Client: The target is a thioredoxin-dependent peroxiredoxin from Candidatus Marinimicrobia, possibly one domain of it: MISLTALFGGETLQVGDKAPDFNLMGDDSVNHQLTDYRGKIVVVYFYPKDDTPGCTKEACAFRDQYSEFEKLGVPVLGISYDGRDSHIAFKKKYDLPFTLLTDADKSVSAAYGVQGMFSASRETFIVGKDGKIVKIYPQVSVSEHAGEILKDLAEMK

The starting design is an 84-residue minibinder: SEEQEAADRLFGIAERAVERLGPDVSLERLLRVYEGELRELLEDSVRIYSRAHGGVPEELVRRAVRREFIENLRELLEDRREEQ

In silico complex, binder last:
């Protein structure tokens, strides 16, 4: 890894750190703040780009198991650099039931240490009820990721 | 934005490469076959990011853009292989 992350800044987050706050426009035309989710465990996943093979596989896996996340009261938020119209189209095309957020100026991706020039890295953060990071997935197997998260959530009791 | 358009161009090259050369195309073959388009995109991207980051020497921006191309293309090709 060359030091081009130095152009964008940001330290690596660790379990136990306060998850960086955000206030991002959703595909539903509503701004979503991380602090809106206090009291709930929330899945915050970053992905490179709407309607690409890996990102579609990942989103569809969350969709296919979304009733399990609902049973646990765990919202899923997907974050990419794509604009709202792209998110709306992606959501409609694949019938995605969760919210997609736009990190237009890349500042949230930078704060989470996942900023790239062309896209955010594919990483997932589980944010606990108190707003602290309880798990980080720096490597994601796109088709198995949702199931992996659900297994981990069950073990966090 | 110009940055998003550059990103769209890079992803478009990868899509066309998979379509024309097959989902198992190697990164090396993609880079060789699309060398001209990638060179043009590199120069445009260096210009875009140099303007956006005026305190950074152009050589560092160029190295960054080149690495980002490789990392993103490799990831996309790996994702395509997993579809099989």
């Amino acid at each position: 890894m060359i030091s081009l992350t130095a152009l964008f800044g940001g330290e690596t987050l660790q379990v136990g750190d306060k998850a960086p706050d955000f206030n991002l426009m959703g595909d539903d035309s509503v701004n979503h703040q991380l602090t809106d989710y206090r009291g709930k465990i929330v899945v915050v996943y970053f992905y490179p780009k709407d309607d690409t093979p890996g990102c579609t596989k990942e989103a569809c896996a969350f969709r296919d198991q979304y009733s399990e996340f609902e049973k646990l009261g765990v919202p899923v938020l997907g974050i990419s650099y794509d604009g709202r119209d792209s998110h709306i189209a992606f959501k409609k095309k694949y019938d995605l039931p969760f919210t997609l957020l736009t990190d237009a100026d890349k500042s949230v991706s930078a704060a989470y240490g996942v900023q790239g020039m062309f896209s955010a890295s594919r990483e997932t953060f589980i944010v606990g009820k108190d707003g602290k990071i309880v798990k980080i997935y720096p490597q994601v197997s796109v088709s198995e990721h949702a199931g992996e998260i659900l297994k981990d959530l069950a073990e966090m009791k | 934005s110009e940055e998003q358009e550059a990103a769209d161009r890079l992803f478009g090259i990868a899509e066309r490469a998979v379509e024309r050369l097959g989902p198992d195309v190697s990164l090396e073959r993609l880079l060789r076959v699309y060398e001209g388009e990638l060179r043009e995109l590199l120069e445009d991207s260096v210009r875009i990011y140099s303007r956006a980051h005026g305190g950074v020497p152009e050589e560092l921006v160029r190295r960054a853009v080149r690495r980002e191309f490789i990392e993103n293309l490799r990831e996309l090709l790996e994702d395509r292989r997993e579809e099989q």

How does it sit on the target?

Consultant: Every structure and effect on binding here comes from computation, not from experiment. The binder's three helices gather around a target loop carrying M117 and F118. Binder A7, L10, E68 and F69 surround target F118, while binder Y49 and E68 hydrogen-bond to the backbone of target M117. Helix 3 runs on toward target P53 and K57, and acidic binder residues form salt bridges with target K49, K106 and R122.

Client: What happens with the binder substitutions E3N and H53Y together?

Consultant: E3 forms a salt bridge with target K106, and H53, in a loop, grazes target L7 and F8. In silico, the variant underperforms the parent, meaning the best design so far. It has no reliable pose. Losing the charge pair may matter, but the two effects cannot be separated.

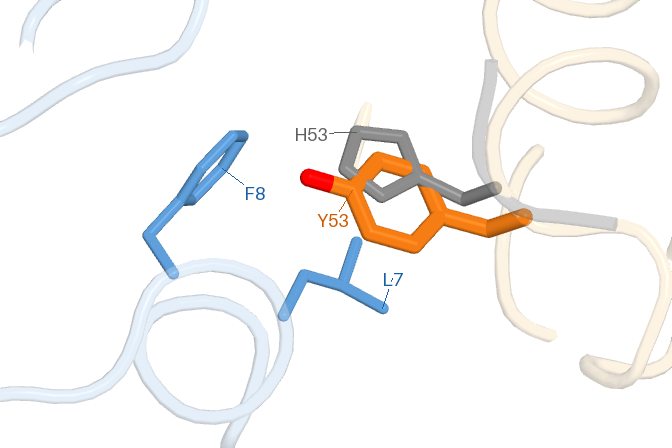
H53Y is overlaid on the parent's pose near target L7 and F8, with the old side chain gray, the new one orange and target residues blue. Throughout, dashed lines are the polar contacts of just the one model drawn; the text follows the consensus of the predictions, so the two can differ.

Client: And R67Y, in helix 3?

Consultant: R67 lies against target I2 and L4 and hydrogen-bonds to the former's backbone. The substitution is predicted to be harmless, with no gain, so the parent stays. Tyrosine rests on target M1 instead, suggesting that the arginine's contacts are replaceable.

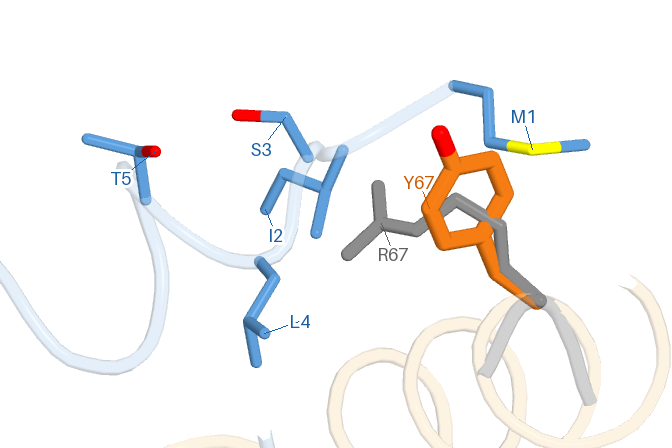
R67Y is shown with target M1, I2, S3, L4 and T5.

Client: What does L76Y do?

Consultant: L76, in helix 3, has no consistent contact with the target. This variant outperforms the parent by a wide margin in silico and takes its place. The tyrosine packs against target T52 and P53, probably spanning a gap that leucine cannot. Aromatic rings often sit well against proline.

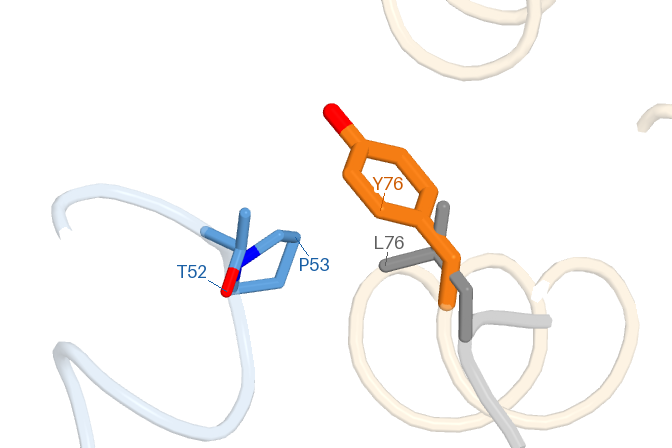
L76Y is shown with target T52 and P53.

Client: How about F11M, in helix 1?

Consultant: F11 lies against target K49. Methionine is expected to hurt badly and is not kept. The model cannot place this variant with confidence, but a flexible chain may support the lysine's hydrocarbon stem less well than a flat, rigid ring.

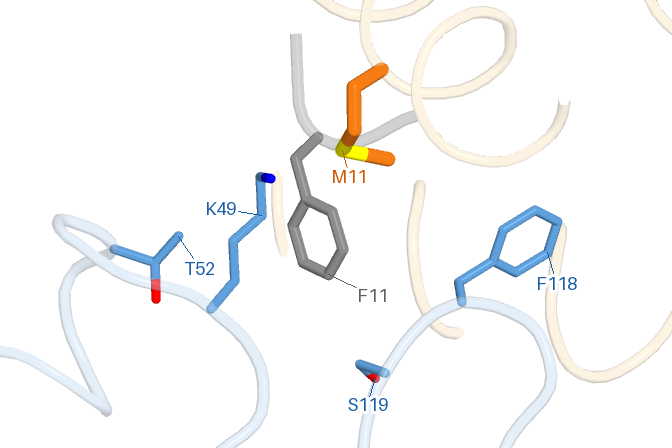
F11M is shown with target K49, T52, F118 and S119.

Client: What about Y49F, which removes a hydroxyl in helix 2?

Consultant: Y49 packs against target M117 and hydrogen-bonds to its backbone and to target K106. The substitution is predicted to be helpful and joins L76Y in the parent. Phenylalanine gives up those bonds and contacts both target M117 and F118, so nonpolar packing seems able to stand in for them.

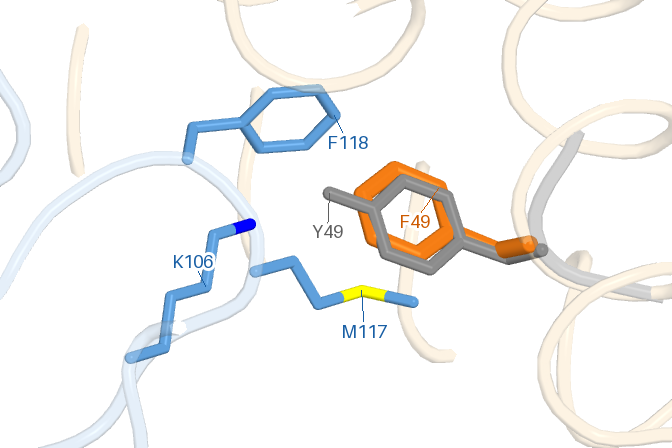
Y49F is shown with target K106, M117 and F118.

Client: And Q4T with A7Y?

Consultant: Both sit in helix 1, Q4 against target Y81 and A7 against target F118. The pair is predicted to be very harmful and is dropped. No dependable pose emerges. Tyrosine may be too large for the alanine's space, though Q4T could also contribute.

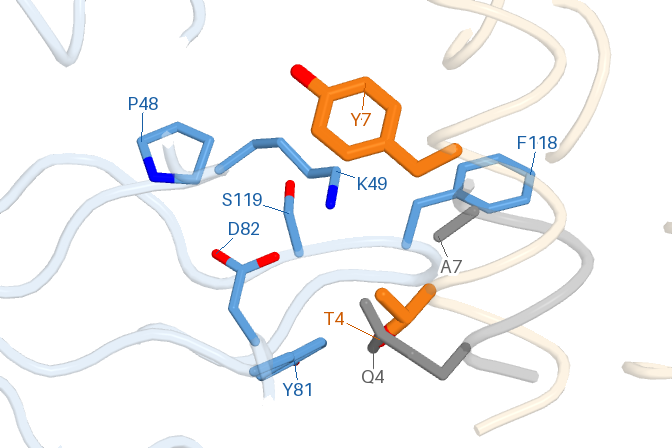
A7Y and Q4T are shown with target P48, K49, Y81, D82, F118 and S119.

Client: How do R80A and E83A fare together?

Consultant: Near the end of helix 3, R80 touches target P53, while E83 has no stable partner in this parent. The pair is expected to help greatly, and both are carried forward. A80 still meets target P53, and A83 only brushes target P53 and K57. These contacts do not explain the gain. Alanine may steady the helix or relieve crowding, but neither substitution can be credited alone.

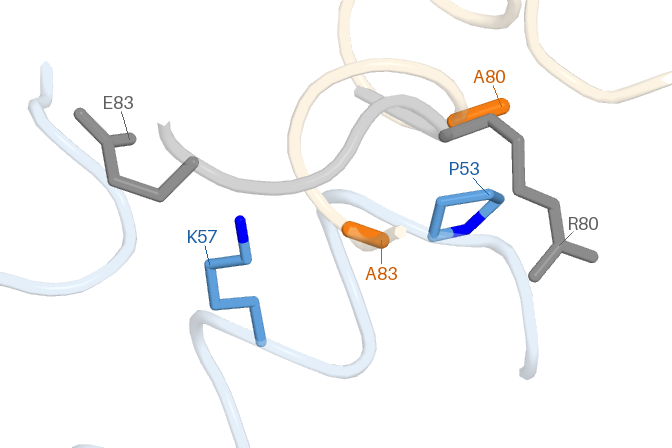
R80A and E83A are shown with target P53 and K57.

Client: What does A7F do by itself?

Consultant: A7 sits against target F118, and the variant underperforms severely in silico. The new ring reaches target K49, F118 and S119, and contacts appear elsewhere, but binder Q4 loses target Y81 and binder L10 loses target F118. Bulk probably shifts helix 1, which also fits the variant containing A7Y. Alanine stays.

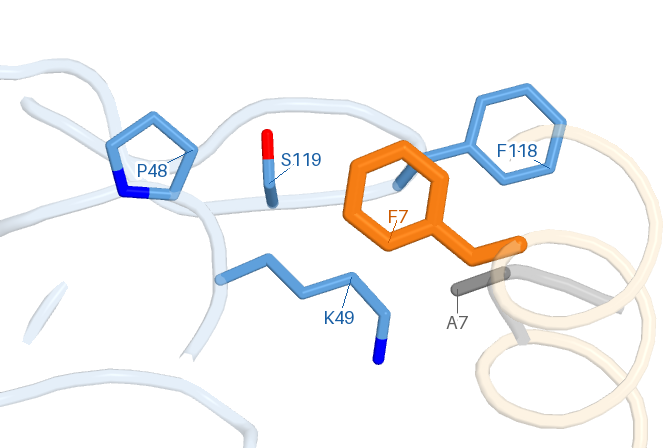
A7F is shown with target P48, K49, F118 and S119.

Client: What about A52E with F69M?

Consultant: A52, in helix 2, makes no lasting target contact, and F69, in helix 3, touches target F118. Together the substitutions are predicted to be harmless, but they are not adopted. E52 finds no partner either, and M69 keeps the contact with target F118, apparently supplying enough nonpolar surface.

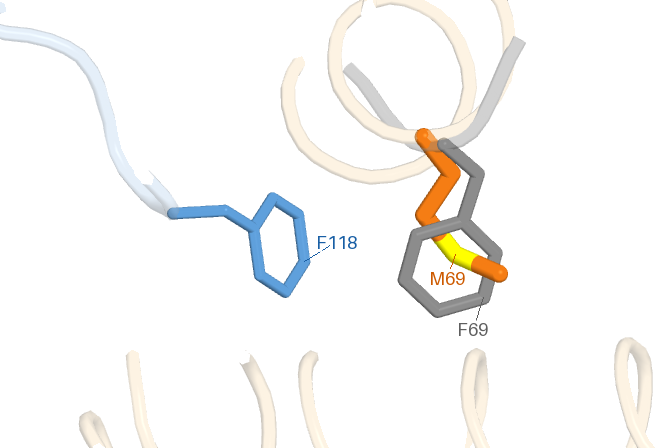
F69M is shown with target F118.

Client: And E3W with A83R?

Consultant: E3 pairs with target K106, while A83 skims target P53 and K57. This combination is expected to hurt a great deal, so the parent stands. Tryptophan trades the salt bridge for packing on target K106, M117 and F118, and arginine just reaches target K57. Binder Q4 loses target Y81, and binder F49 moves from target F118 to target F8. The lost charge pair, the rearrangement or repulsion between arginine and lysine could each be responsible.

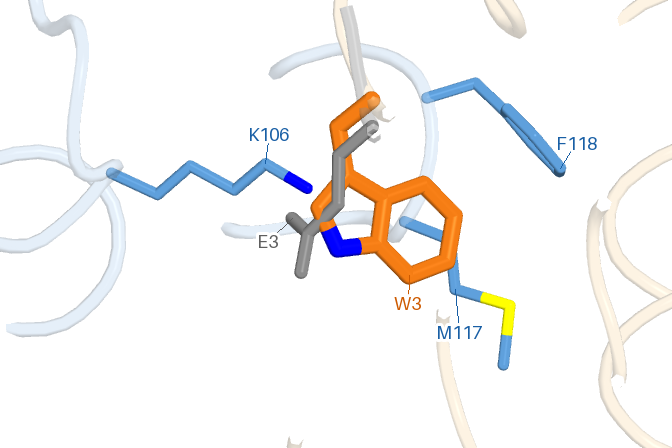
E3W is shown with target K106, M117 and F118.

Client: What if F49Y restores the tyrosine?

Consultant: F49 rests on target M117 and F118. The reversal is expected neither to help nor to hurt, and phenylalanine remains. Tyrosine regains its hydrogen bonds and now also packs on target F118. That contact may matter more than the hydroxyl, so phenylalanine's earlier advantage seems to depend on the surrounding design.

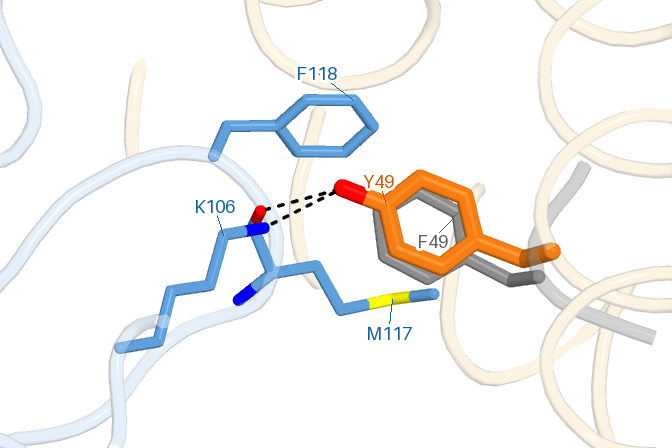
F49Y is shown with target K106, M117 and F118.

Client: How does L10D fare?

Consultant: L10, in helix 1, lies against target F118. Aspartate is predicted to be very harmful and is rejected. It hardly reaches the ring, and binder S45 loses its contact there too. A short, charged side chain is probably a poor cover for this nonpolar surface.

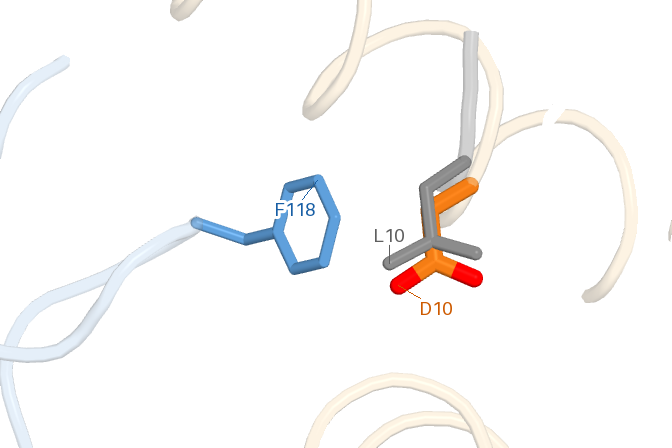
L10D is shown with target F118.

Client: And E75Q, in helix 3?

Consultant: E75 forms a salt bridge with target R122. The variant performs like the parent in silico and is not taken up. Glutamine only grazes the arginine, so this bridge looks dispensable, perhaps because binder D79 pairs with the same residue.

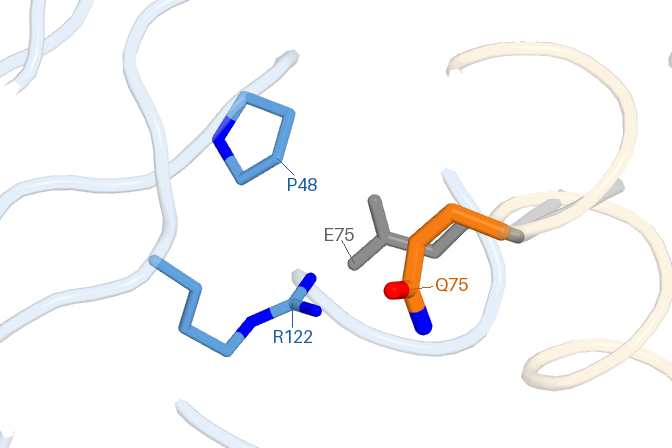
E75Q is shown with target P48 and R122.

Client: What does L60A do?

Consultant: L60, early in helix 3, touches target L7. Shortening it is predicted to be harmless, and the parent is unchanged. Alanine makes no regular contact, which suggests that this packing contributes little.

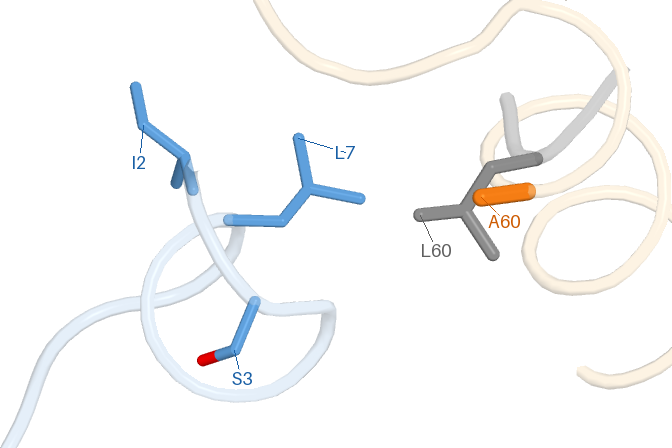
L60A is shown with target I2, S3 and L7.

Client: How about S45M, in helix 2?

Consultant: S45 sits against target F118. The variant underperforms heavily in silico and is set aside. Methionine contacts target M117 and F118, but binder F49 exchanges target F118 for target F8, and binder Q4 leaves target Y81. The longer chain probably displaces its neighbors in an already filled space.

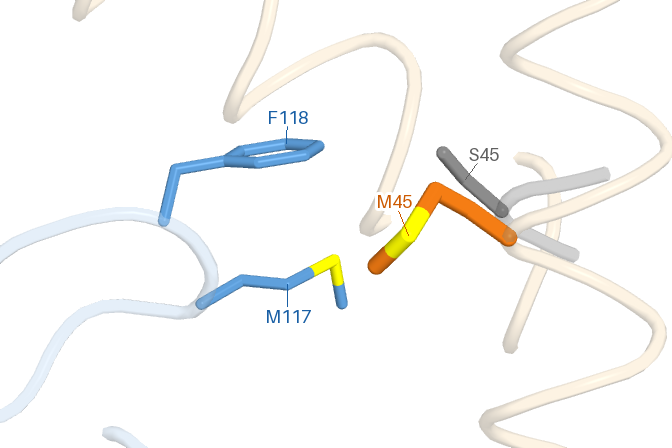
S45M is shown with target M117 and F118.

Client: And F69M alone?

Consultant: F69 borders target F118. The substitution is expected to make little difference, so the parent keeps phenylalanine. Methionine holds the same contact, as it does alongside A52E, suggesting that this position need not be aromatic.

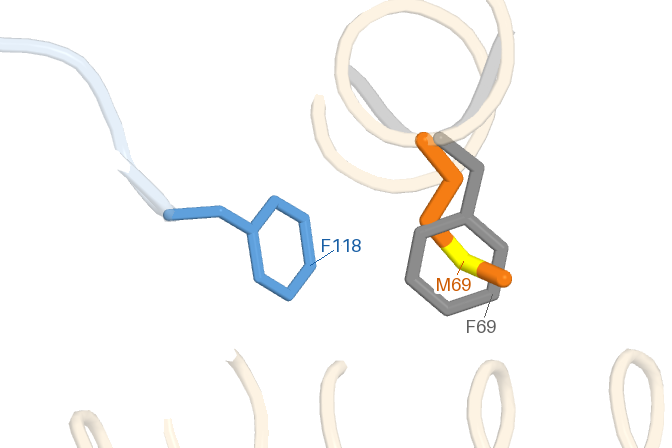
F69M is shown beside target F118.

Client: What about A6I?

Consultant: A6, in helix 1, is only just in reach of target F118. Isoleucine is predicted to be harmful and is not retained. It packs on that ring, but binder S45 loses its own contact there, so the added bulk may disturb the fit.

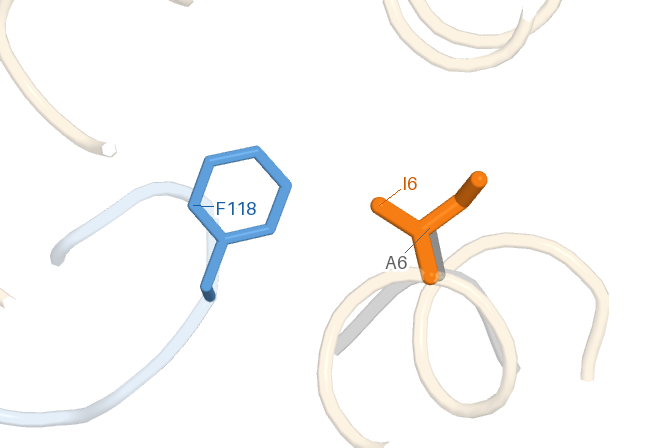
A6I is shown with target F118.

Client: And E68V, in helix 3?

Consultant: E68 lies along target G116, M117 and F118 and hydrogen-bonds to the backbone of target M117. Valine is expected to hurt severely and is not kept. It still touches target M117 and F118 but cannot make the bond. Binder S45 and V65 also lose target F118, and binder F11 loses target S119. Glutamate's reach and hydrogen bond probably position the loop for the surrounding side chains.

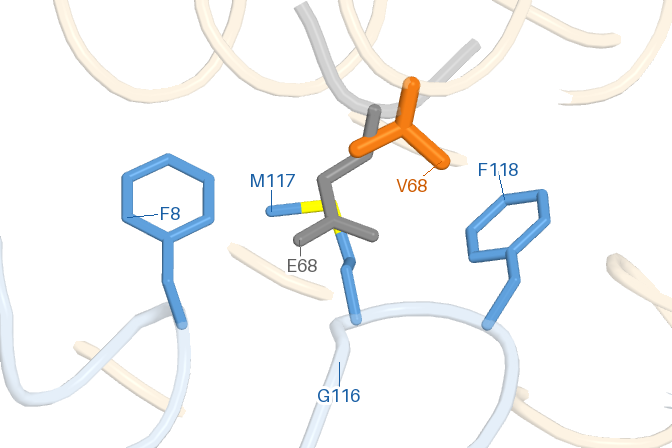
E68V is shown with target F8, G116, M117 and F118.

Client: Which design is best overall?

Consultant: The one carrying Y49F, L76Y, R80A and E83A. It far outperforms the start in silico, and its interface is confidently predicted. Its sequence is: SEEQEAADRLFGIAERAVERLGPDVSLERLLRVYEGELRELLEDSVRIFSRAHGGVPEELVRRAVRREFIENLREYLEDAREAQ

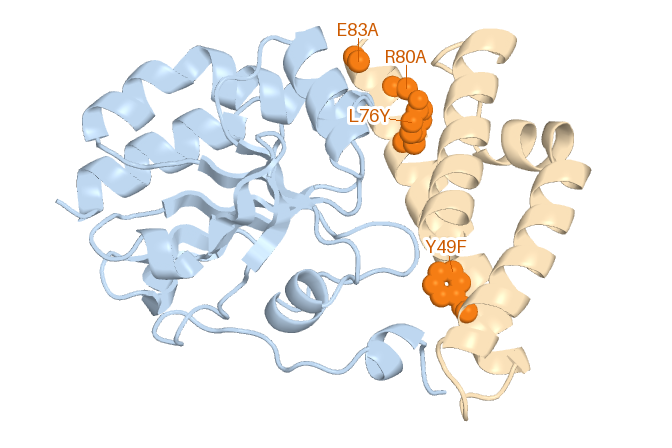
The whole final complex is shown with the target pale blue, the binder pale orange and the side chains that differ from the start as orange spheres.

Client: So what does this target want from a binder?

Consultant: The predictions favor a close fit around target M117 and F118. On the binder, that means small side chains at 6, 7 and 45, nonpolar leucine at 10, an aromatic ring at 49, and glutamate at 68 to bond with the loop's backbone. They also favor phenylalanine at 11 against target K49, tyrosine at 76 against target T52 and P53, and alanines at 80 and 83, judged as a pair. Keeping binder E3 opposite target K106 looks prudent, although no variant isolates it.

Binder positions 60, 67, 69 and 75 tolerate the substitutions tried. What the predictions discourage is putting aspartate at 10, shortening 68 to valine, or enlarging the small residues around target F118, where a bigger side chain can gain contacts of its own while costing its neighbors theirs.